The target is a pentapeptide repeat-containing protein from an Acidimicrobiaceae bacterium, and the sequence used may be one domain of it. The site is made of loops that present aromatic, proline and charged side chains.

Target sequence: METVEVKGYEIGPRADLAGADLTGANLGWADLEGADLKGADLKGANLKGANLGWADLTGADLKGAEADQFTHWPKGFDPEAAGVIRAYPPPRTGWR

Starting design, a helical minibinder of 94 residues: DYDDEELDEFVERIVRAKGPAIEERVEEFEELSDDEQERFVRRAKRRAEEMDPSRAFRLLRIALYAAYEAGAEEGYEELAEAAARVERLVFPNQ

All structures and binding outcomes here are computed, and none is measured. Each mutant is made from the best design so far, the baseline, and compared with it. Replacements are always in the binder.

Glu69Gln + Glu73Leu pushes predicted binding upward and becomes the baseline. At the end of helix 4, Glu69 forms a salt bridge with target Arg92, whereas Gln69 rests against that residue and makes a backbone hydrogen bond with it. In helix 5, Leu73 keeps the contact with target Trp95, and a hydrocarbon side chain plausibly suits that ring better than a carboxylate. Neither replacement can be credited alone.

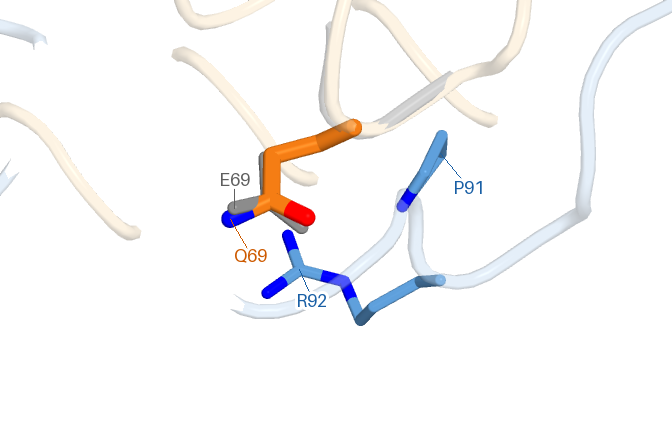
Glu69Gln beside target Pro91 and Arg92, with the old side chain in gray, the new one in orange and target residues in blue. Here and below, any dashes link polar atoms that lie close in one sampled model; the text follows the consensus of the predictions, so the two can differ.

Ser54Asp + Gln69Glu is a predicted loss for binding and is dropped. Ser54, in helix 4, hydrogen-bonds to target Glu33, while Asp54 has no lasting contact, perhaps because the acids repel. Glu69 regains its salt bridge with target Arg92 but gives up the backbone bonds to target Arg92 and Thr93. The restored charge pair is evidently not enough to offset the other changes.

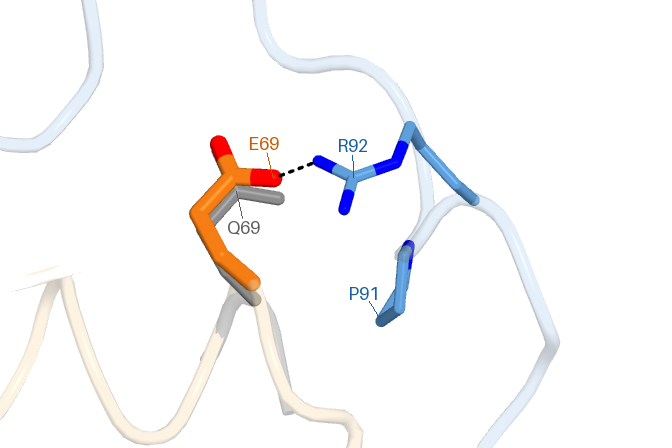
Gln69Glu with target Pro91 and Arg92.

The Lys18Gln mutant loses predicted affinity and is not kept. Lys18, in the loop after helix 1, lies against target Glu2 and Val4, and Gln18 reaches only Val4. Removing a long, positive side chain from beside an acid may account for the loss.

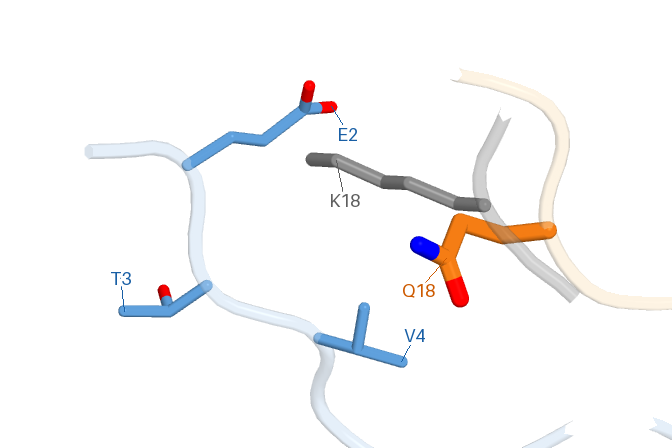
Lys18Gln with target Glu2, Thr3 and Val4.

For Arg58Trp, the computed change in binding is a decrease, so the baseline stands. Arg58, in helix 4, hydrogen-bonds to the backbone of target Trp29. Trp58 instead lies across target Ala30, Asp31 and Asn51, and in this setting the added packing apparently does not repay the lost polar interaction.

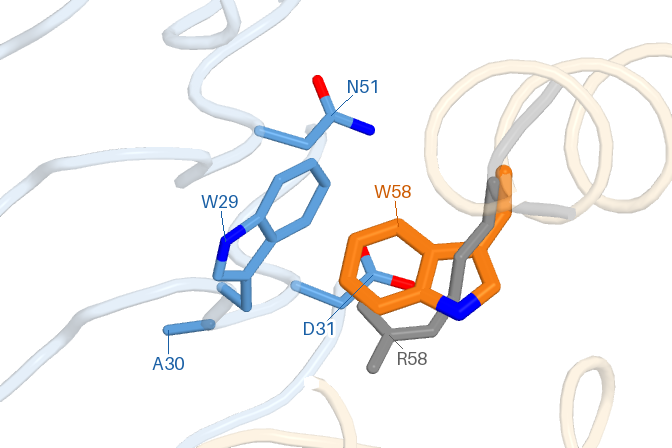
Arg58Trp with target Trp29, Ala30, Asp31 and Asn51.

In the modelled complex, Tyr76Met binds less favorably than the baseline and is set aside. Both side chains touch target Trp95 from helix 5, and the mutant even adds a salt bridge from binder Glu23 to target Arg92. The contacts do not explain the result, although a flexible methionine may fit the indole less well than a flat ring.

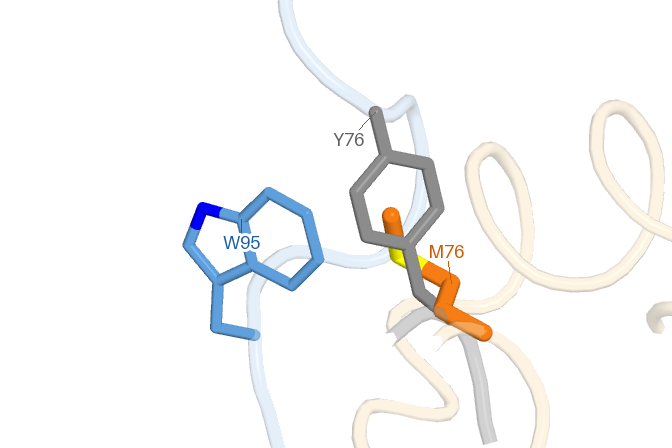
Tyr76Met with target Trp95.

Lys18Gln + Arg58Trp raises predicted binding and becomes the baseline, although each replacement alone lowers it. Gln18 now touches target Met1 and Val4 and hydrogen-bonds to the backbone of target Glu2, Ile11 and Asp31. Trp58 adds target Met1 to the patch it covers. Binder Arg16 and Gly19 gain backbone bonds to target Glu2 and Trp29, respectively, and binder Arg55 pairs with target Asp31. Together, the replacements appear to seat the binder's loop against the target's N-terminus in a way that neither does separately.

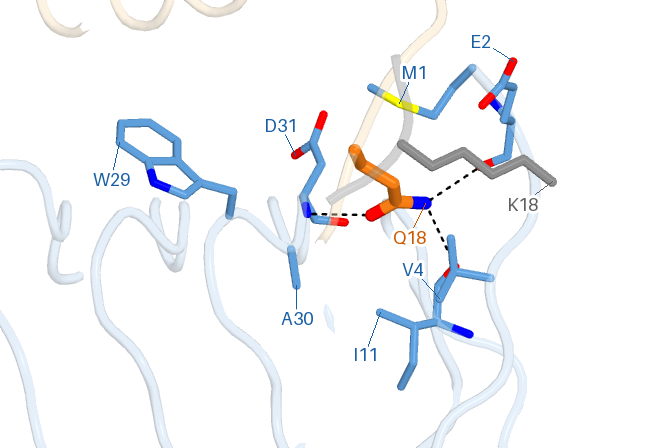
Lys18Gln with target Met1, Glu2, Val4, Ile11, Trp29, Ala30 and Asp31.

Arg16Glu amounts to a large loss in predicted binding and is discarded. Arg16, in helix 1, makes a backbone bond with target Glu2, whereas Glu16 only grazes target Val4. Binder Gln18 also loses its hold on target Met1 and Glu2, and binder Gly19 its bond to target Trp29. A negative charge near Glu2 may unseat the whole loop, so a side chain can matter even where the contact runs through the backbone.

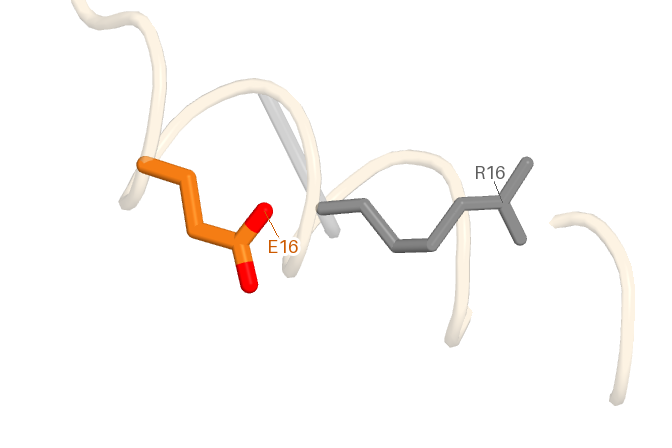
Arg16Glu, with the old binder overlaid on the new pose and no target residue near enough to draw.

The Phe57Arg + Tyr65Leu mutant loses much of its predicted affinity and is not kept. In the baseline, these helix 4 rings meet target rings: Phe57 lies on His72, and Tyr65 on Trp29 and Phe70. The mutant cannot be placed on the target with confidence, so its contacts are unknown. Lost aromatic packing is a likely cause, but the two replacements cannot be separated.

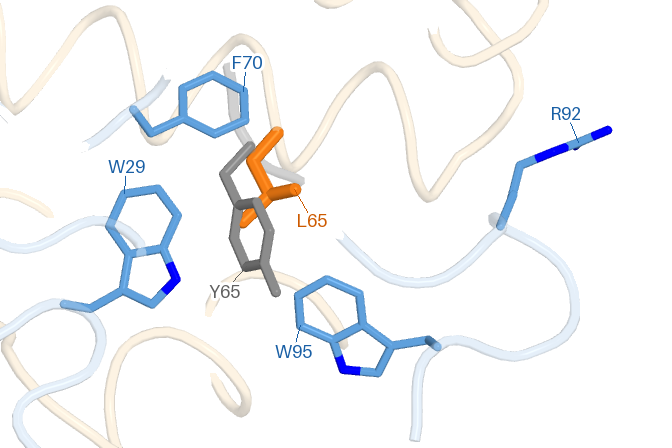
Tyr65Leu with target Trp29, Phe70, Arg92 and Trp95.

With Ala67Arg + Ala70Met, computed binding decreases, and the baseline is unchanged. Ala67 only brushes target Trp95, and Arg67 finds no stable partner. The backbone of Ala70 hydrogen-bonds to target Thr93 and Arg96, while Met70 makes only marginal contact with target Gly94 and Arg96. Binder Gln37 also loses its bond to target Arg96. Larger side chains at the end of helix 4 may keep the target's tail from approaching closely.

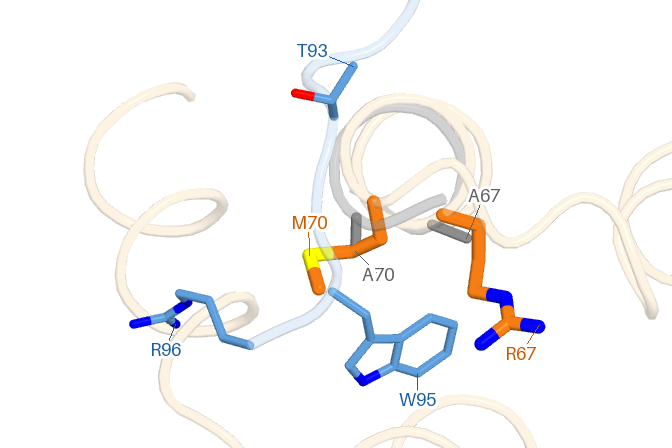
Ala67Arg and Ala70Met with target Thr93, Trp95 and Arg96.

Modelled with the target, Tyr68Phe binds more favorably than the baseline and is carried forward. Tyr68, in helix 4, sits among target Phe70, Pro90, Pro91 and Trp95 and hydrogen-bonds to target Gln69 and the backbone of target Pro89. Phe68 keeps the packing without those bonds. In this largely nonpolar pocket, removing water from a hydroxyl may cost more than its hydrogen bonds return.

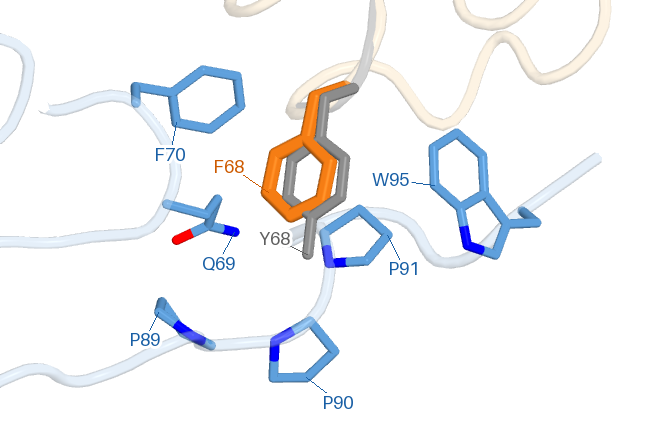
Tyr68Phe with target Gln69, Phe70, Pro89, Pro90, Pro91 and Trp95.

Glu23His + Phe68Met pushes predicted binding sharply downward and is dropped. Position 23, in helix 2, has only slight contact with target Trp29 before and after. Met68 retains target Phe70 but loses Pro90, Pro91 and Trp95, and binder Gln69 loses its bonds to target Arg92 and Thr93. The contacts point toward the missing ring, though an effect of His23 is not excluded.

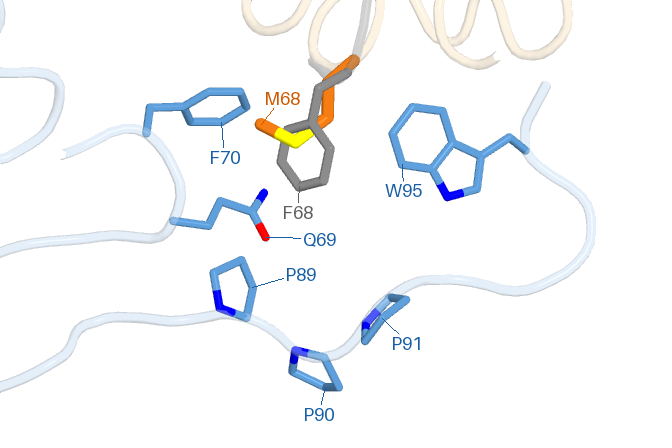
Phe68Met with target Gln69, Phe70, Pro89, Pro90, Pro91 and Trp95.

Leu89Glu is essentially neutral for predicted binding and is not adopted. Neither side chain at this helix 5 position keeps contact with the target, which probably explains why a new charge is tolerated.

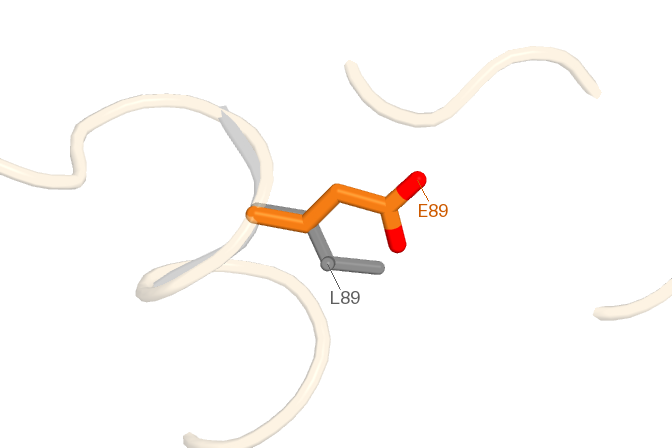
Leu89Glu, with no target residue near enough to draw.

The Ala72Asn mutant roughly keeps its predicted affinity, and the baseline stays. Ala72, in the loop between helices 4 and 5, skims target Trp95 and Arg96, and Asn72 skims only Trp95. The amide gains no hydrogen bond to the target, consistent with a position at the edge of the interface.

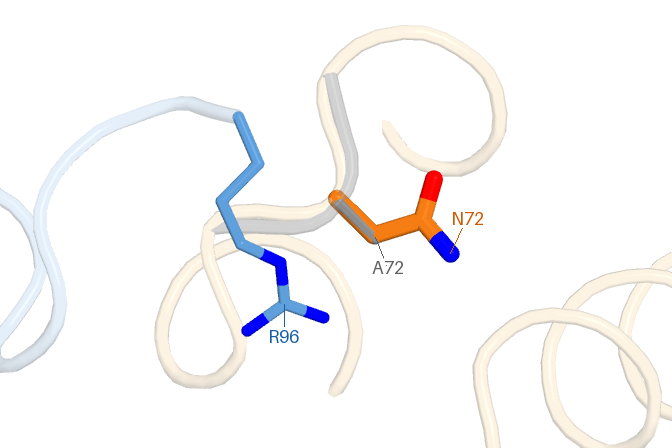
Ala72Asn with target Arg96.

For Ile22Val, the computed change in binding is an increase, and this mutant becomes the baseline. Both side chains rest on target Trp29 from helix 2. Binder Arg61 gains packing on target Phe70 and gives up a bond to the backbone of target Gly49. The smaller valine may let the surfaces settle differently, but the contacts offer no clear explanation.

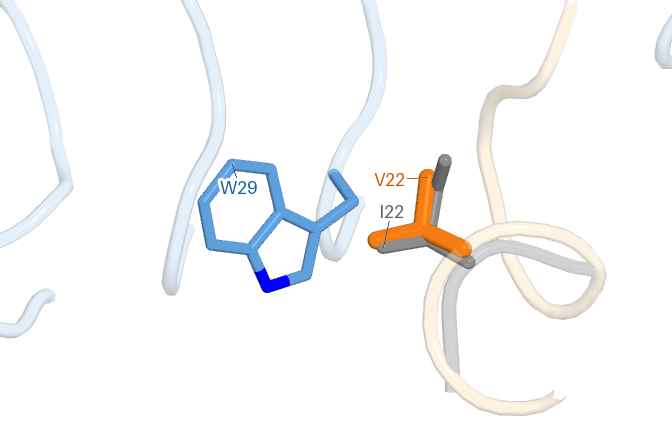
Ile22Val with target Trp29.

In the modelled complex, Glu23Gln + Leu73Ser binds far less favorably than the baseline and is set aside. Gln23 loses the faint contact with target Trp29. Ser73 still touches target Trp95 and adds a bond to the backbone of target Arg96, but binder Gln18 and Gln69 lose bonds to target Ile11 and Thr93, respectively. Serine probably covers the indole less well than leucine, although the charge removed at position 23 may also matter.

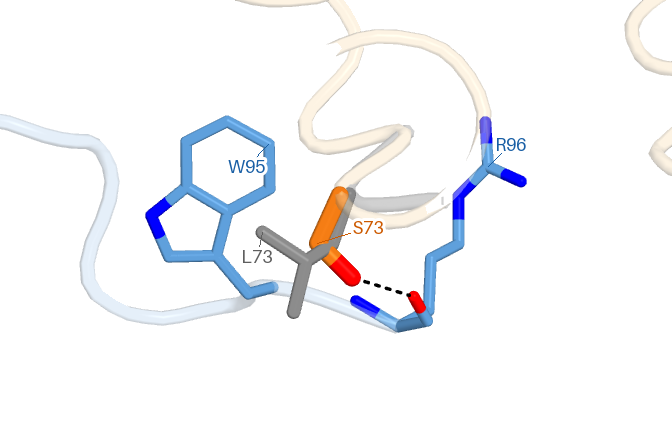
Leu73Ser with target Trp95 and Arg96.

Phe68Asp + Leu73Asp drives predicted binding far down and is discarded. Asp68 leaves the nonpolar pocket and Asp73 leaves target Trp95. Both turn to target Arg92, with Asp73 forming a salt bridge. Meanwhile binder Glu30 loses its own bridge to that arginine, and binder Asp34 and Gln37 release target Arg96. The new acids seem to rearrange the target's tail at the expense of both packing and existing charge pairs.

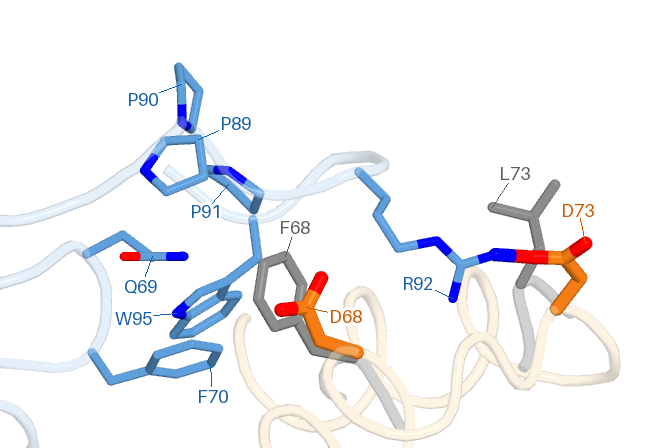
Phe68Asp and Leu73Asp with target Gln69, Phe70, Pro89, Pro90, Pro91, Arg92 and Trp95.

Gln18Ile + Phe68Tyr represents a large predicted loss for binding and is not kept. Ile18 lies against target Glu2, Thr3 and Val4 but has no amide to bond to the target backbone. Binder Arg16 loses its bond to target Glu2, and binder Trp58 its contact with target Met1. Tyr68 restores the hydroxyl bonds of a residue already predicted to be less favorable than phenylalanine, so both replacements probably contribute.

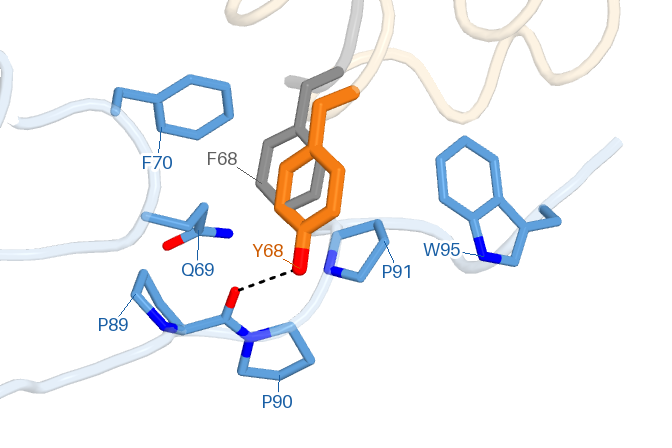
Phe68Tyr with target Gln69, Phe70, Pro89, Pro90, Pro91 and Trp95.

The Tyr76Trp mutant loses predicted affinity, leaving the baseline in place. Tyr76 lies against target Trp95, whereas Trp76 keeps no regular contact with the target. Since methionine also fares worse here, the position seems to depend on the size and shape of tyrosine, and hydrophobic or aromatic character alone is not enough.

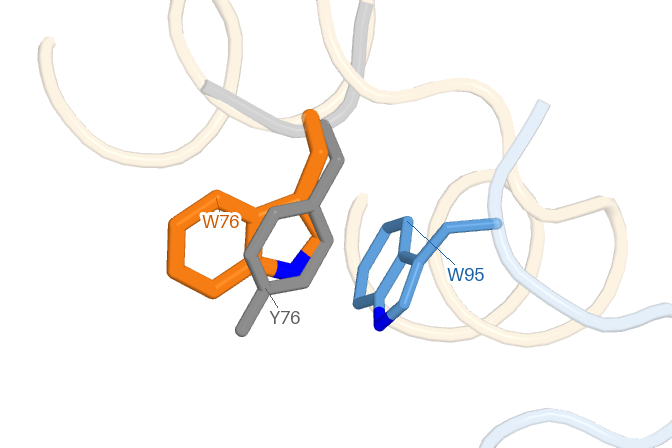
Tyr76Trp with target Trp95.

With Phe68Ile, computed binding decreases steeply, and the mutant is dropped. Ile68 touches target Phe70 and Pro91 but no longer reaches Pro90 or Trp95. Binder Asp34 and Gln37 lose target Arg96, and binder Phe57 loses target His72. This single replacement suggests that a short, branched side chain cannot fill the pocket as a flat ring does, and that the effect spreads across the interface.

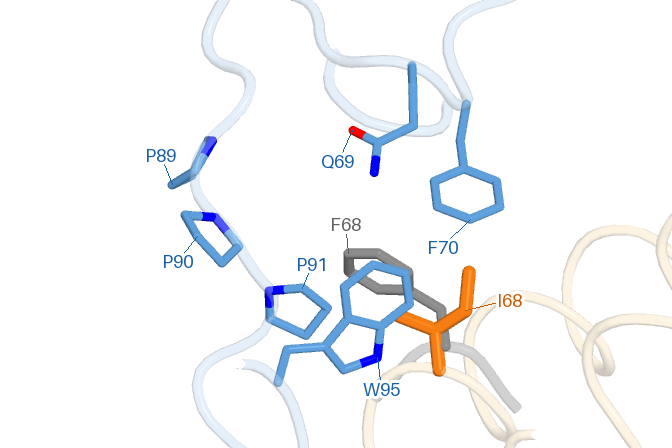
Phe68Ile with target Gln69, Phe70, Pro89, Pro90, Pro91 and Trp95.

The best design overall carries Lys18Gln + Ile22Val + Arg58Trp + Tyr68Phe + Glu69Gln + Glu73Leu. It is predicted to bind far better than the starting design, with a confidently modelled interface.

Final sequence: DYDDEELDEFVERIVRAQGPAVEERVEEFEELSDDEQERFVRRAKRRAEEMDPSRAFWLLRIALYAAFQAGALEGYEELAEAAARVERLVFPNQ

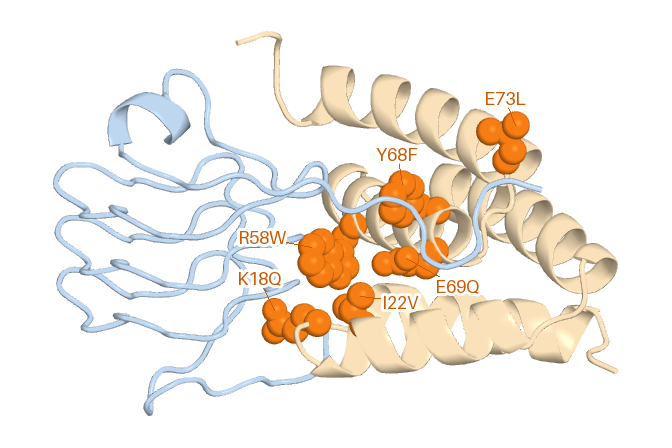
The final complex, with the target in pale blue, the binder in pale orange and side chains that differ from the start as orange spheres.

Against this target, the predictions favor an aromatic face on binder helix 4. Phenylalanine is the best residue tried at position 68, in the pocket formed by target Phe70, Pro90, Pro91 and Trp95. Binder Phe57 and Tyr65, replaced only together, are best retained against target His72, Trp29 and Phe70. Binder Leu73 and Tyr76 flank target Trp95, and the small, nonpolar Val22 suits target Trp29.

At the target's N-terminus, the predictions favor binder Gln18 and Trp58 as a pair, the amide bonding to backbone and the indole covering the adjacent surface, with Arg16 retained. Along the target's tail, the favored design uses binder Gln69, Ala70 and Gly71 for backbone bonds, while binder Glu30 and Asp34 pair with target Arg92 and Arg96. Binder positions 72 and 89 tolerate the polar replacements tried.

The predictions disfavor an acid at binder position 16, a non-aromatic residue at 68, and methionine or tryptophan at 76. On the weaker evidence of paired replacements, they also disfavor an acid at 54, bulk at 67 and 70, and small polar residues at 73. An added salt bridge or hydrogen bond is not a predicted gain in itself, particularly when it displaces close nonpolar packing.